# Antibody Fv variants against a PqqD family chaperone

The site on this target, a lasso peptide biosynthesis PqqD family chaperone, posed a mixed chemical problem. Its strands, helices and loops placed aliphatic and aromatic side chains beside charged groups and exposed backbone, so an antibody had to cover nonpolar surface without leaving buried polar atoms unpaired.

Target sequence: MSHTFALMPHVSLAETDDGAVLLHERTGRYWQLNATGLSVLRRLTGGDTPEQAASALASQHALPETRARDDVAALLASLRSADLLRESR

Starting Fv: VH: QVQLVQSGAEVKKPGSSVKVSCKASGYTFTSYMISWVRQAPGQGLEYLGYIFPKYGVANYNDKFKGRVTITADKSTSTAYMELSSLRSEDTAVYYCARANPYSPRYSLDVWGQGTMVTVSS VL: DVVMTQSPLSLPVTLGQPASISCRSSQSLDRFLGYTSLYWFQQRPGQSPRRLIYKVSNRDSGVPDRFSGSGSGTDFTLKISRVEAEDVGVYYCMQELQNRRTFGQGTKLEIK

Backbone model:
Amino acid sequence: MSHTFALMPHVSLAETDDGAVLLHERTGRYWQLNATGLSVLRRLTGGDTPEQAASALASQHALPETRARDDVAALLASLRSADLLRESR
Amino acid sequence: QVQLVQSGAEVKKPGSSVKVSCKASGYTFTSYMISWVRQAPGQGLEYLGYIFPKYGVANYNDKFKGRVTITADKSTSTAYMELSSLRSEDTAVYYCARANPYSPRYSLDVWGQGTMVTVSS
Amino acid sequence: DVVMTQSPLSLPVTLGQPASISCRSSQSLDRFLGYTSLYWFQQRPGQSPRRLIYKVSNRDSGVPDRFSGSGSGTDFTLKISRVEAEDVGVYYCMQELQNRRTFGQGTKLEIK
């Protein structure tokens, strides 16, 4: 629980009919999430490790654990690459 | 009614610049991005970039970085696209279209009438 | 850079017959934990583009139900069940992955 994630300071999250959008308010870059993607993001920013978020995703959607880990890792990589999310220690 | 009205046709010499305007009405200007797309004669559509007026930030197709500048004036609800160092290949109709980062339903749903830019010596 | 490839590039069709336009992307448009932003546009001669379909299969208001979109991954299709004279024009697909927009080359639909 000492390893958490946070949105970058100039990133806003808006819930939408389709899920959510993260907007980087200084670059104009954004990322569109469905409802499941929003749920994973909320877990990560709420204190879940990537492993805990992946286990929840796998259970909730009846996915193989390896697929859920890959999905969470891909989401994290994408959000970090877009400068939307950081690790907080 | 949502509407985008663009400035009139331009004839330019190589090496010069052109600035096309796009005046928006019928919606909250700062809530939407304005995207720019061009079409050379007999060719397809090519994306240039966008501006989000609320934050004053623009994002560009890498092909055009360094030559294109997209700006907005919130007080007049008008977006601008400026293309510098013009070449004959830049002869095209230039369109603005609104976009919404929060919903695909509102991305490129409304287009301006187009502005013909002719680059000729 | 996501390359969108349309086929055919020229599509002569008999009035009242069906038409089908293919659009393929160089990478999957299925987003992990996101939604697919794939659009179809119609450009009639001398006019601005008009959006027909957003998010693969959602028709815009005022678009006849003879137009339908489908597909996933790298393969997408626009179908017109019965071509009418007003359908003449060029059709473009467009993707919007990470706000990077790229269009297909266009498909020119003509009545033969």

Every gain, loss and neutral effect described here, like every structure, is a computational estimate and not a measurement. Binder residues are labelled heavy or light, and all others belong to the target. Numbering runs sequentially along each chain, with no antibody scheme applied. Each candidate was made from the running best and compared with it.

1. Heavy Y102F with light Y35R was predicted to be neutral, leaving the start as the running best. In CDR-H3, phenylalanine covered target A14 and V21 as tyrosine had, and also reached L23. In CDR-L1, arginine gave up the ring's contact with target D18, while its backbone paired with that of Q32. These exchanges appeared to be minor or to cancel.

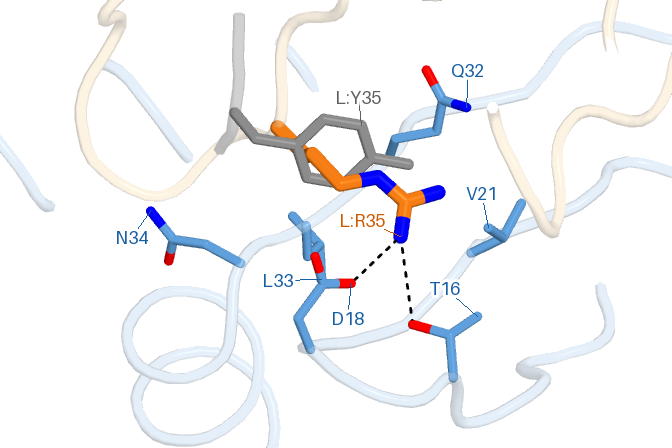
Light Y35R near target D18, Q32 and N34, with the old side chain gray, the new one orange and target residues blue. Here and below, any dashes link polar atoms that lie close in one sampled model; the discussion ignores those that don't recur across predictions.

2. Heavy Y50T, V57L and P101S together gave a far poorer predicted binder. In CDR-H2, heavy Y50 had hydrogen-bonded to the backbone of target G28 and heavy V57 had rested on R26 through G28, while heavy P101 in CDR-H3 had lain against Y30. The variant could not be placed reliably on the target, so no new contacts could explain the loss.

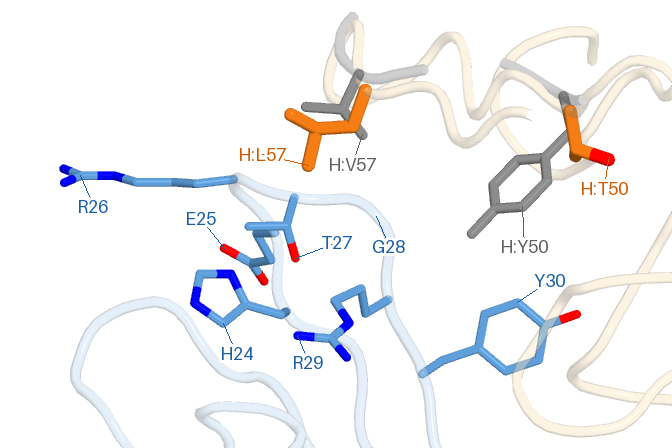
Heavy V57L and Y50T, laid onto the earlier design's pose, beside target R26, T27, G28 and Y30.

3. Light G34V with Y35N was superior by the score and became the running best. The CDR-L1 glycine's backbone hydrogen bond to target N34 disappeared, and valine only grazed the surface. Asparagine replaced the tyrosine's packing on target D18 and Q32 with hydrogen bonds to the backbones of D18 and L33, backbone pairing with Q32 and contact with N34. A closer fit along this strand may have helped, although neither edit was isolated.

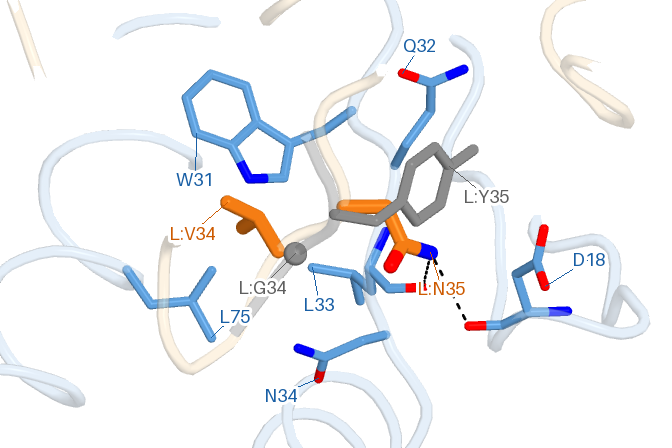
Light Y35N and G34V beside target D18, Q32, L33 and N34.

4. Combining heavy Y50Q and light F32Y left the score essentially unchanged, and neither edit was kept. Glutamine lost the hydrogen bond to the target G28 backbone, but heavy N59 picked it up, perhaps compensating. The new CDR-L1 tyrosine lay against target T36, L57, H61 and L63 much as phenylalanine had, though without touching D71.

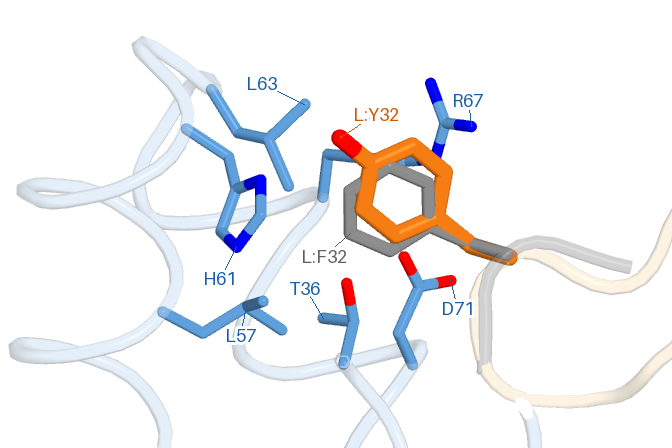
Light F32Y among target T36, L57, H61 and L63.

5. The CDR-L3 edits light E96N, Q98L and R101L were predicted to be neutral and were not retained. Light E96 and R101 had both hydrogen-bonded to target Y30, which neither replacement did, while leucine preserved the glutamine's contact with W31. Those bonds seemed dispensable, unless the more hydrophobic leucine offset their loss.

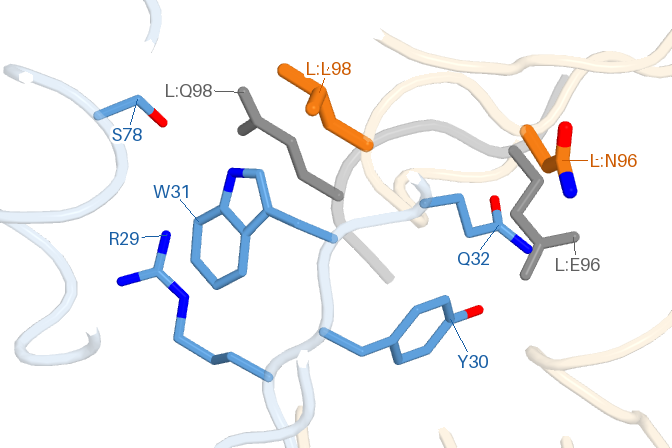
Light Q98L and E96N near target Y30, W31 and Q32.

6. Heavy Y102R with light L33P was inferior by the score. Arginine kept contact with target A14 but left T16 and V21. Proline maintained backbone pairing with target N34 and touched L33 and L75, yet lost the leucine's reach to T36, G37, L57 and D71. Reduced nonpolar coverage at either position could have explained the decline.

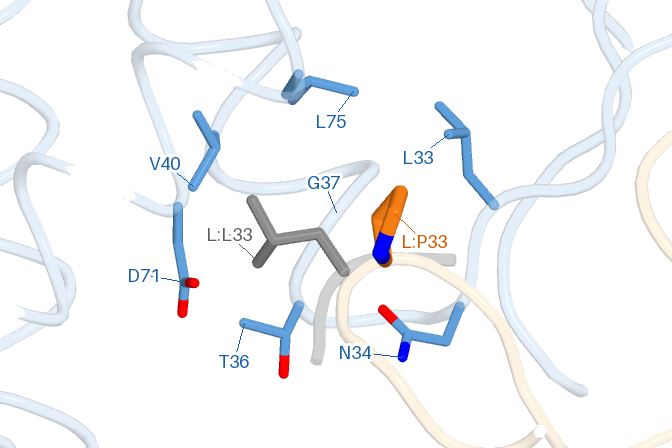
Light L33P beside target N34, T36, G37 and L75.

7. Light Q98N alone was predicted to be beneficial and joined the running best. Glutamine had simply rested against target W31. Asparagine kept that contact and hydrogen-bonded to the Q32 backbone, while its own backbone bonded to Y30. Being shorter by a methylene probably put the amide at a better distance from the strand.

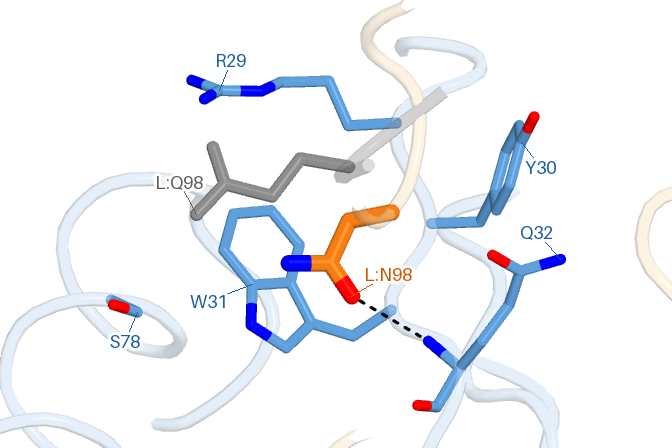
Light Q98N beside target Y30, W31 and Q32.

8. Heavy Y102F paired with light R101G was predicted to be strongly deleterious. Phenylalanine made the same contacts as in candidate 1, but glycine lost the hydrogen bond to target Y30, and the binder shifted, with light F32 leaving H61 and L63. Because leucine had lost the same bond without penalty in candidate 5, the likelier cause was glycine's missing bulk or added flexibility in CDR-L3.

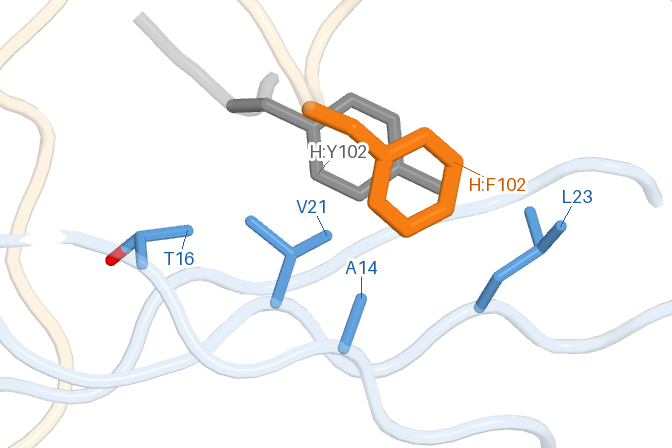
Heavy Y102F near target A14, T16, V21 and L23.

9. The candidate carrying heavy Y50F, heavy A58D and light K55R was far inferior by the score. Phenylalanine lost the bond to target G28 and the contact with Y30. Aspartate, like alanine, only skimmed T27, and the CDR-L2 arginine preserved the salt bridge to D18. Elsewhere, light N35 lost its bonds to the target D18 and L33 backbones. The larger arginine may have disturbed that area, but blame could not be assigned to one edit.

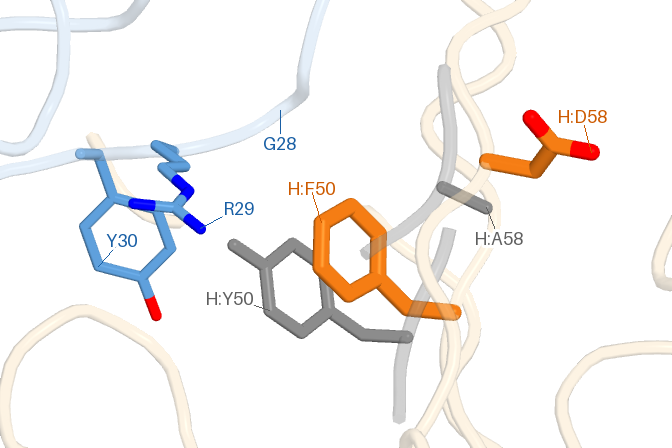
Heavy Y50F and A58D near target G28, R29 and Y30.

10. Heavy P101L made a poorer predicted binder. Leucine retained the contact with target Y30 and the backbone hydrogen bond to Q32, and even reached V21. However, light N98 lost its hydrogen bonds to target Y30 and Q32. The compact, rigid proline probably suited this meeting point of CDR-H3 and CDR-L3 better than a larger side chain.

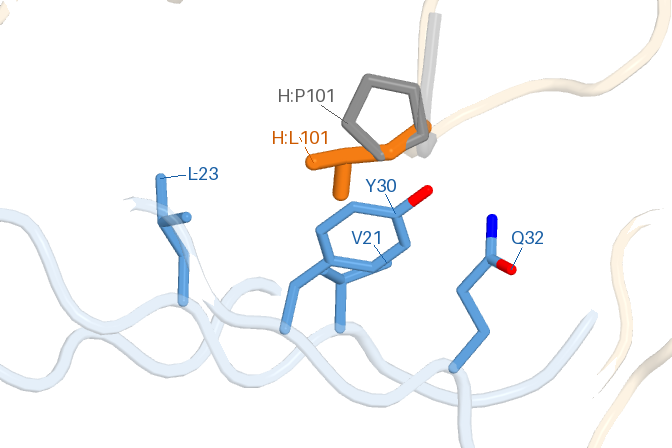
Heavy P101L among target V21, L23, Y30 and Q32.

11. Light F32L, N35I and N99D produced a better predicted binder, which became the running best. Leucine stayed on target L57 and L63 and traded H61 for D71. Isoleucine gave up the asparagine's side-chain hydrogen bonds but packed along target D18 and Q32 through N34, with backbone pairing intact. In CDR-L3, aspartate added a salt bridge to target R29 and a further bond to the Y30 backbone, while light E96 and N98 lost bonds to Y30. The new charge pair was a plausible contributor, though it was not tested alone.

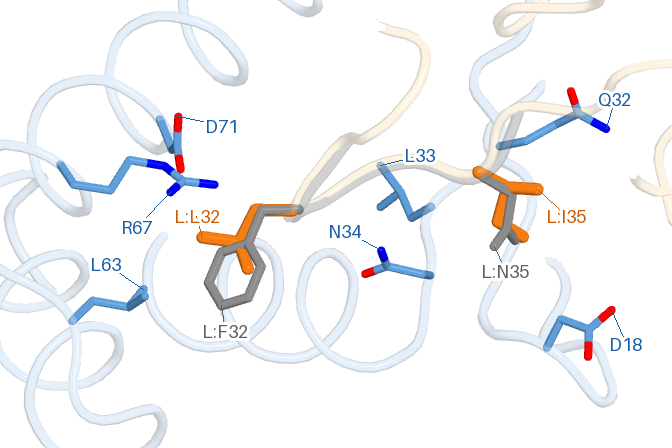
Light F32L and N35I near target D18, Q32, N34, L63 and D71.

12. Heavy Y55F with light I35N scored about level with the running best and was not adopted. Phenylalanine remained against target L23 and E25 but lacked the hydroxyl that had bonded to E25. Asparagine recovered its bonds to the target D18 and L33 backbones at the expense of packing. This suggested that either residue could serve at light 35, and that candidate 11 owed more to its other edits.

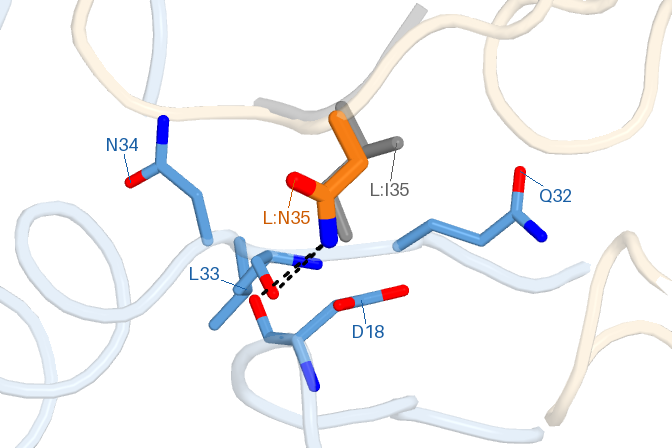
Light I35N beside target D18, Q32, L33 and N34.

13. Heavy M33L, Y50F and Y102E were jointly predicted to be neutral, so the running best stood. Leucine in CDR-H1 took over the methionine's contact with target Y30, and phenylalanine covered G28 and Y30 without the hydrogen bond. Glutamate touched only T16, abandoning A14 and V21. An aromatic ring at heavy 102 therefore seemed optional, which pointed toward light L33P as the problem in candidate 6.

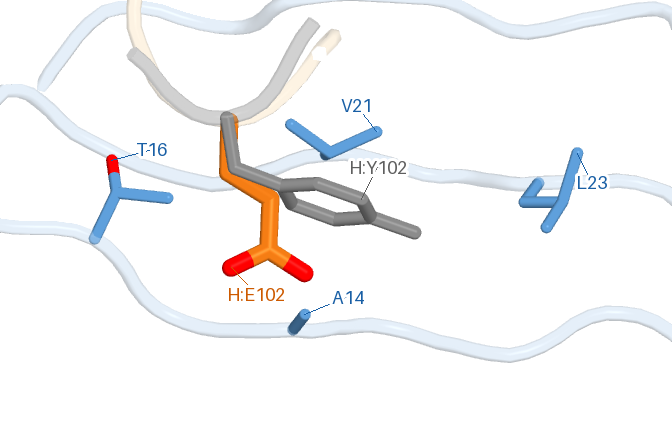
Heavy Y102E near target A14, T16 and V21.

14. Heavy N59E made no appreciable difference to the score and was left out. This CDR-H2 position exchanged a hydrogen bond to the target T27 backbone for contact with R29. No salt bridge formed, which may explain why the complementary charge brought no gain.

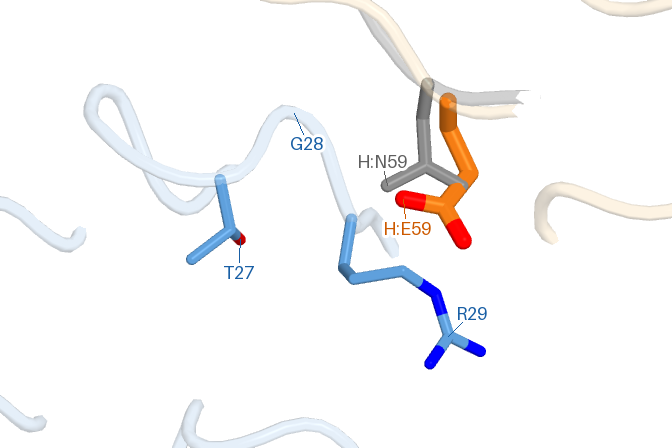
Heavy N59E beside target T27, G28 and R29.

15. Heavy Y50F by itself was an equivalent predicted binder and was not carried forward. The ring stayed on target Y30 but no longer touched or bonded to G28, and light N98 regained its backbone bond to Y30. The hydroxyl appeared to add little, making heavy A58D or light K55R the likelier liability in candidate 9.

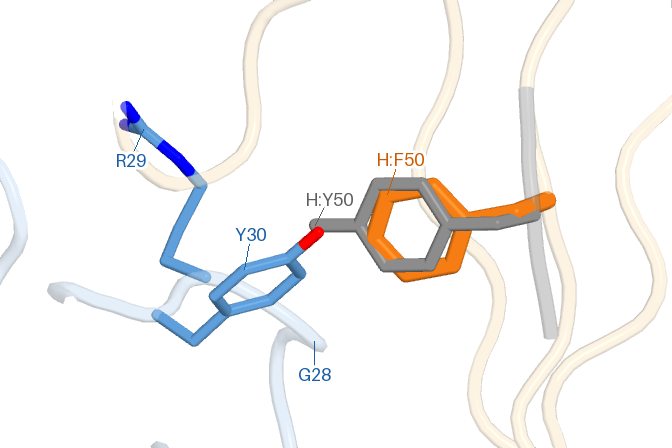
Heavy Y50F beside target G28, R29 and Y30.

16. For heavy F52L with Y55F, the prediction was neutral and the running best held. Leucine touched target G28 where the ring had covered L23 and Y30. At heavy 55, phenylalanine again kept the packing but not the bond to target E25. This part of CDR-H2 seemed to accept different hydrophobic shapes.

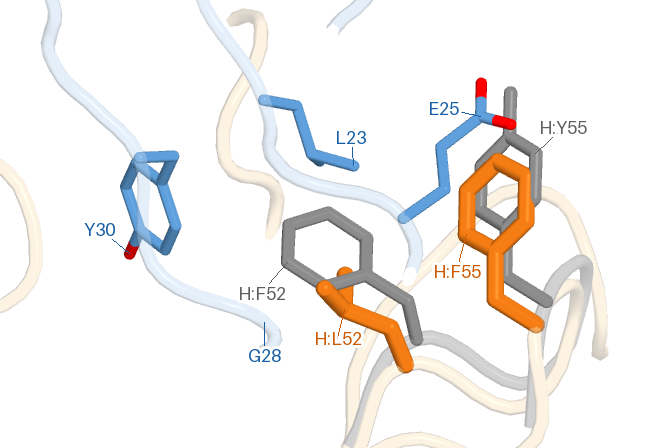
Heavy Y55F and F52L near target L23, E25, G28 and Y30.

17. Heavy Y50R, heavy Y55D and light L33R were predicted to be severely deleterious. Heavy R50 still bonded to the target G28 backbone but lost the ring's packing, and heavy D55 made no lasting contact, possibly repelled by E25. Light R33 lost the backbone pairing with target N34 and most of the leucine's helical contacts, touching only L75 and S78. Placing charges on these packing surfaces probably caused the loss, though each edit's share was unknown.

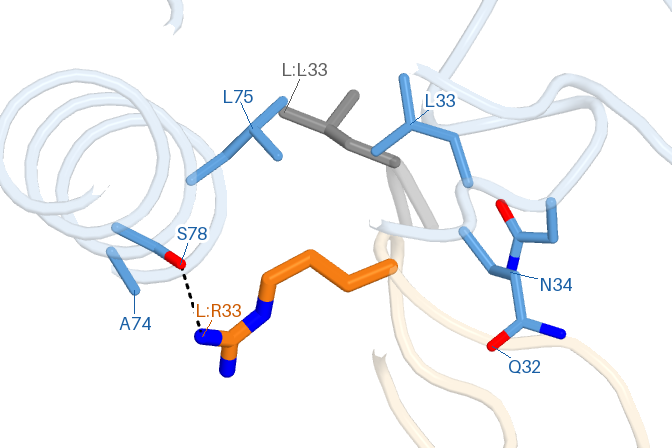
Light L33R, with the old binder laid onto the new pose, near target N34, L75 and S78.

18. Heavy F52L with A58E was neither superior nor inferior by the score, and was not kept. Leucine again moved from target L23 and Y30 to G28, glutamate scarcely met T27, and heavy N59 lost its bond to the T27 backbone. Negative charge at heavy 58 thus seemed tolerable, adding to the suspicion of light K55R in candidate 9 without proving it.

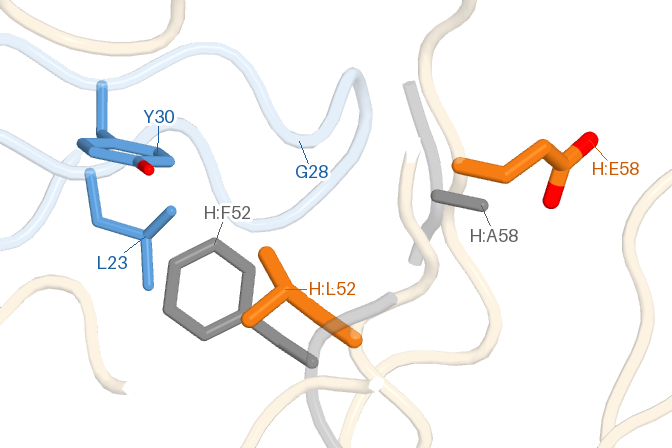
Heavy F52L and A58E near target L23, G28 and Y30.

Candidate 11 was the best design overall, a far better predicted binder than the start, with a confidently modelled interface. It carried light F32L, G34V, Y35I, Q98N and N99D, and its heavy chain was unchanged.

Final Fv: VH: QVQLVQSGAEVKKPGSSVKVSCKASGYTFTSYMISWVRQAPGQGLEYLGYIFPKYGVANYNDKFKGRVTITADKSTSTAYMELSSLRSEDTAVYYCARANPYSPRYSLDVWGQGTMVTVSS VL: DVVMTQSPLSLPVTLGQPASISCRSSQSLDRLLVITSLYWFQQRPGQSPRRLIYKVSNRDSGVPDRFSGSGSGTDFTLKISRVEAEDVGVYYCMQELNDRRTFGQGTKLEIK

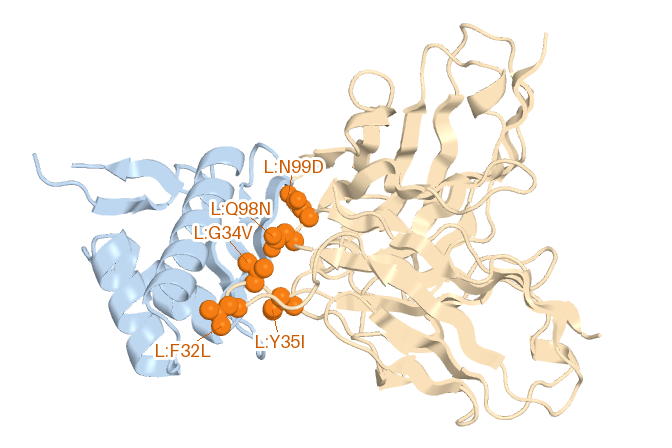
The whole final complex, with the target pale blue, the binder pale orange and side chains that differ from the start as orange spheres.

The predictions favored a binder whose light-chain loops followed the target backbone from Y30 to N34. The clearest preference was for a short amide at light 98, lying on target W31 and bonding to the Q32 backbone. With less direct evidence, they favored aspartate at light 99 opposite target R29, leucines at light 32 and 33 against the helical surface, and valine at light 34 followed by isoleucine or asparagine. On the heavy chain, proline at 101 was preferred to leucine, whereas heavy 102 was permissive and heavy 50, 52 and 55 accepted conservative hydrophobic replacements.

The predictions argued for keeping light K55 opposite target D18. They argued against proline or arginine at light 33, glycine at light 101, and charges at heavy 50 and 55, although each of these cautions rested on candidates with several edits.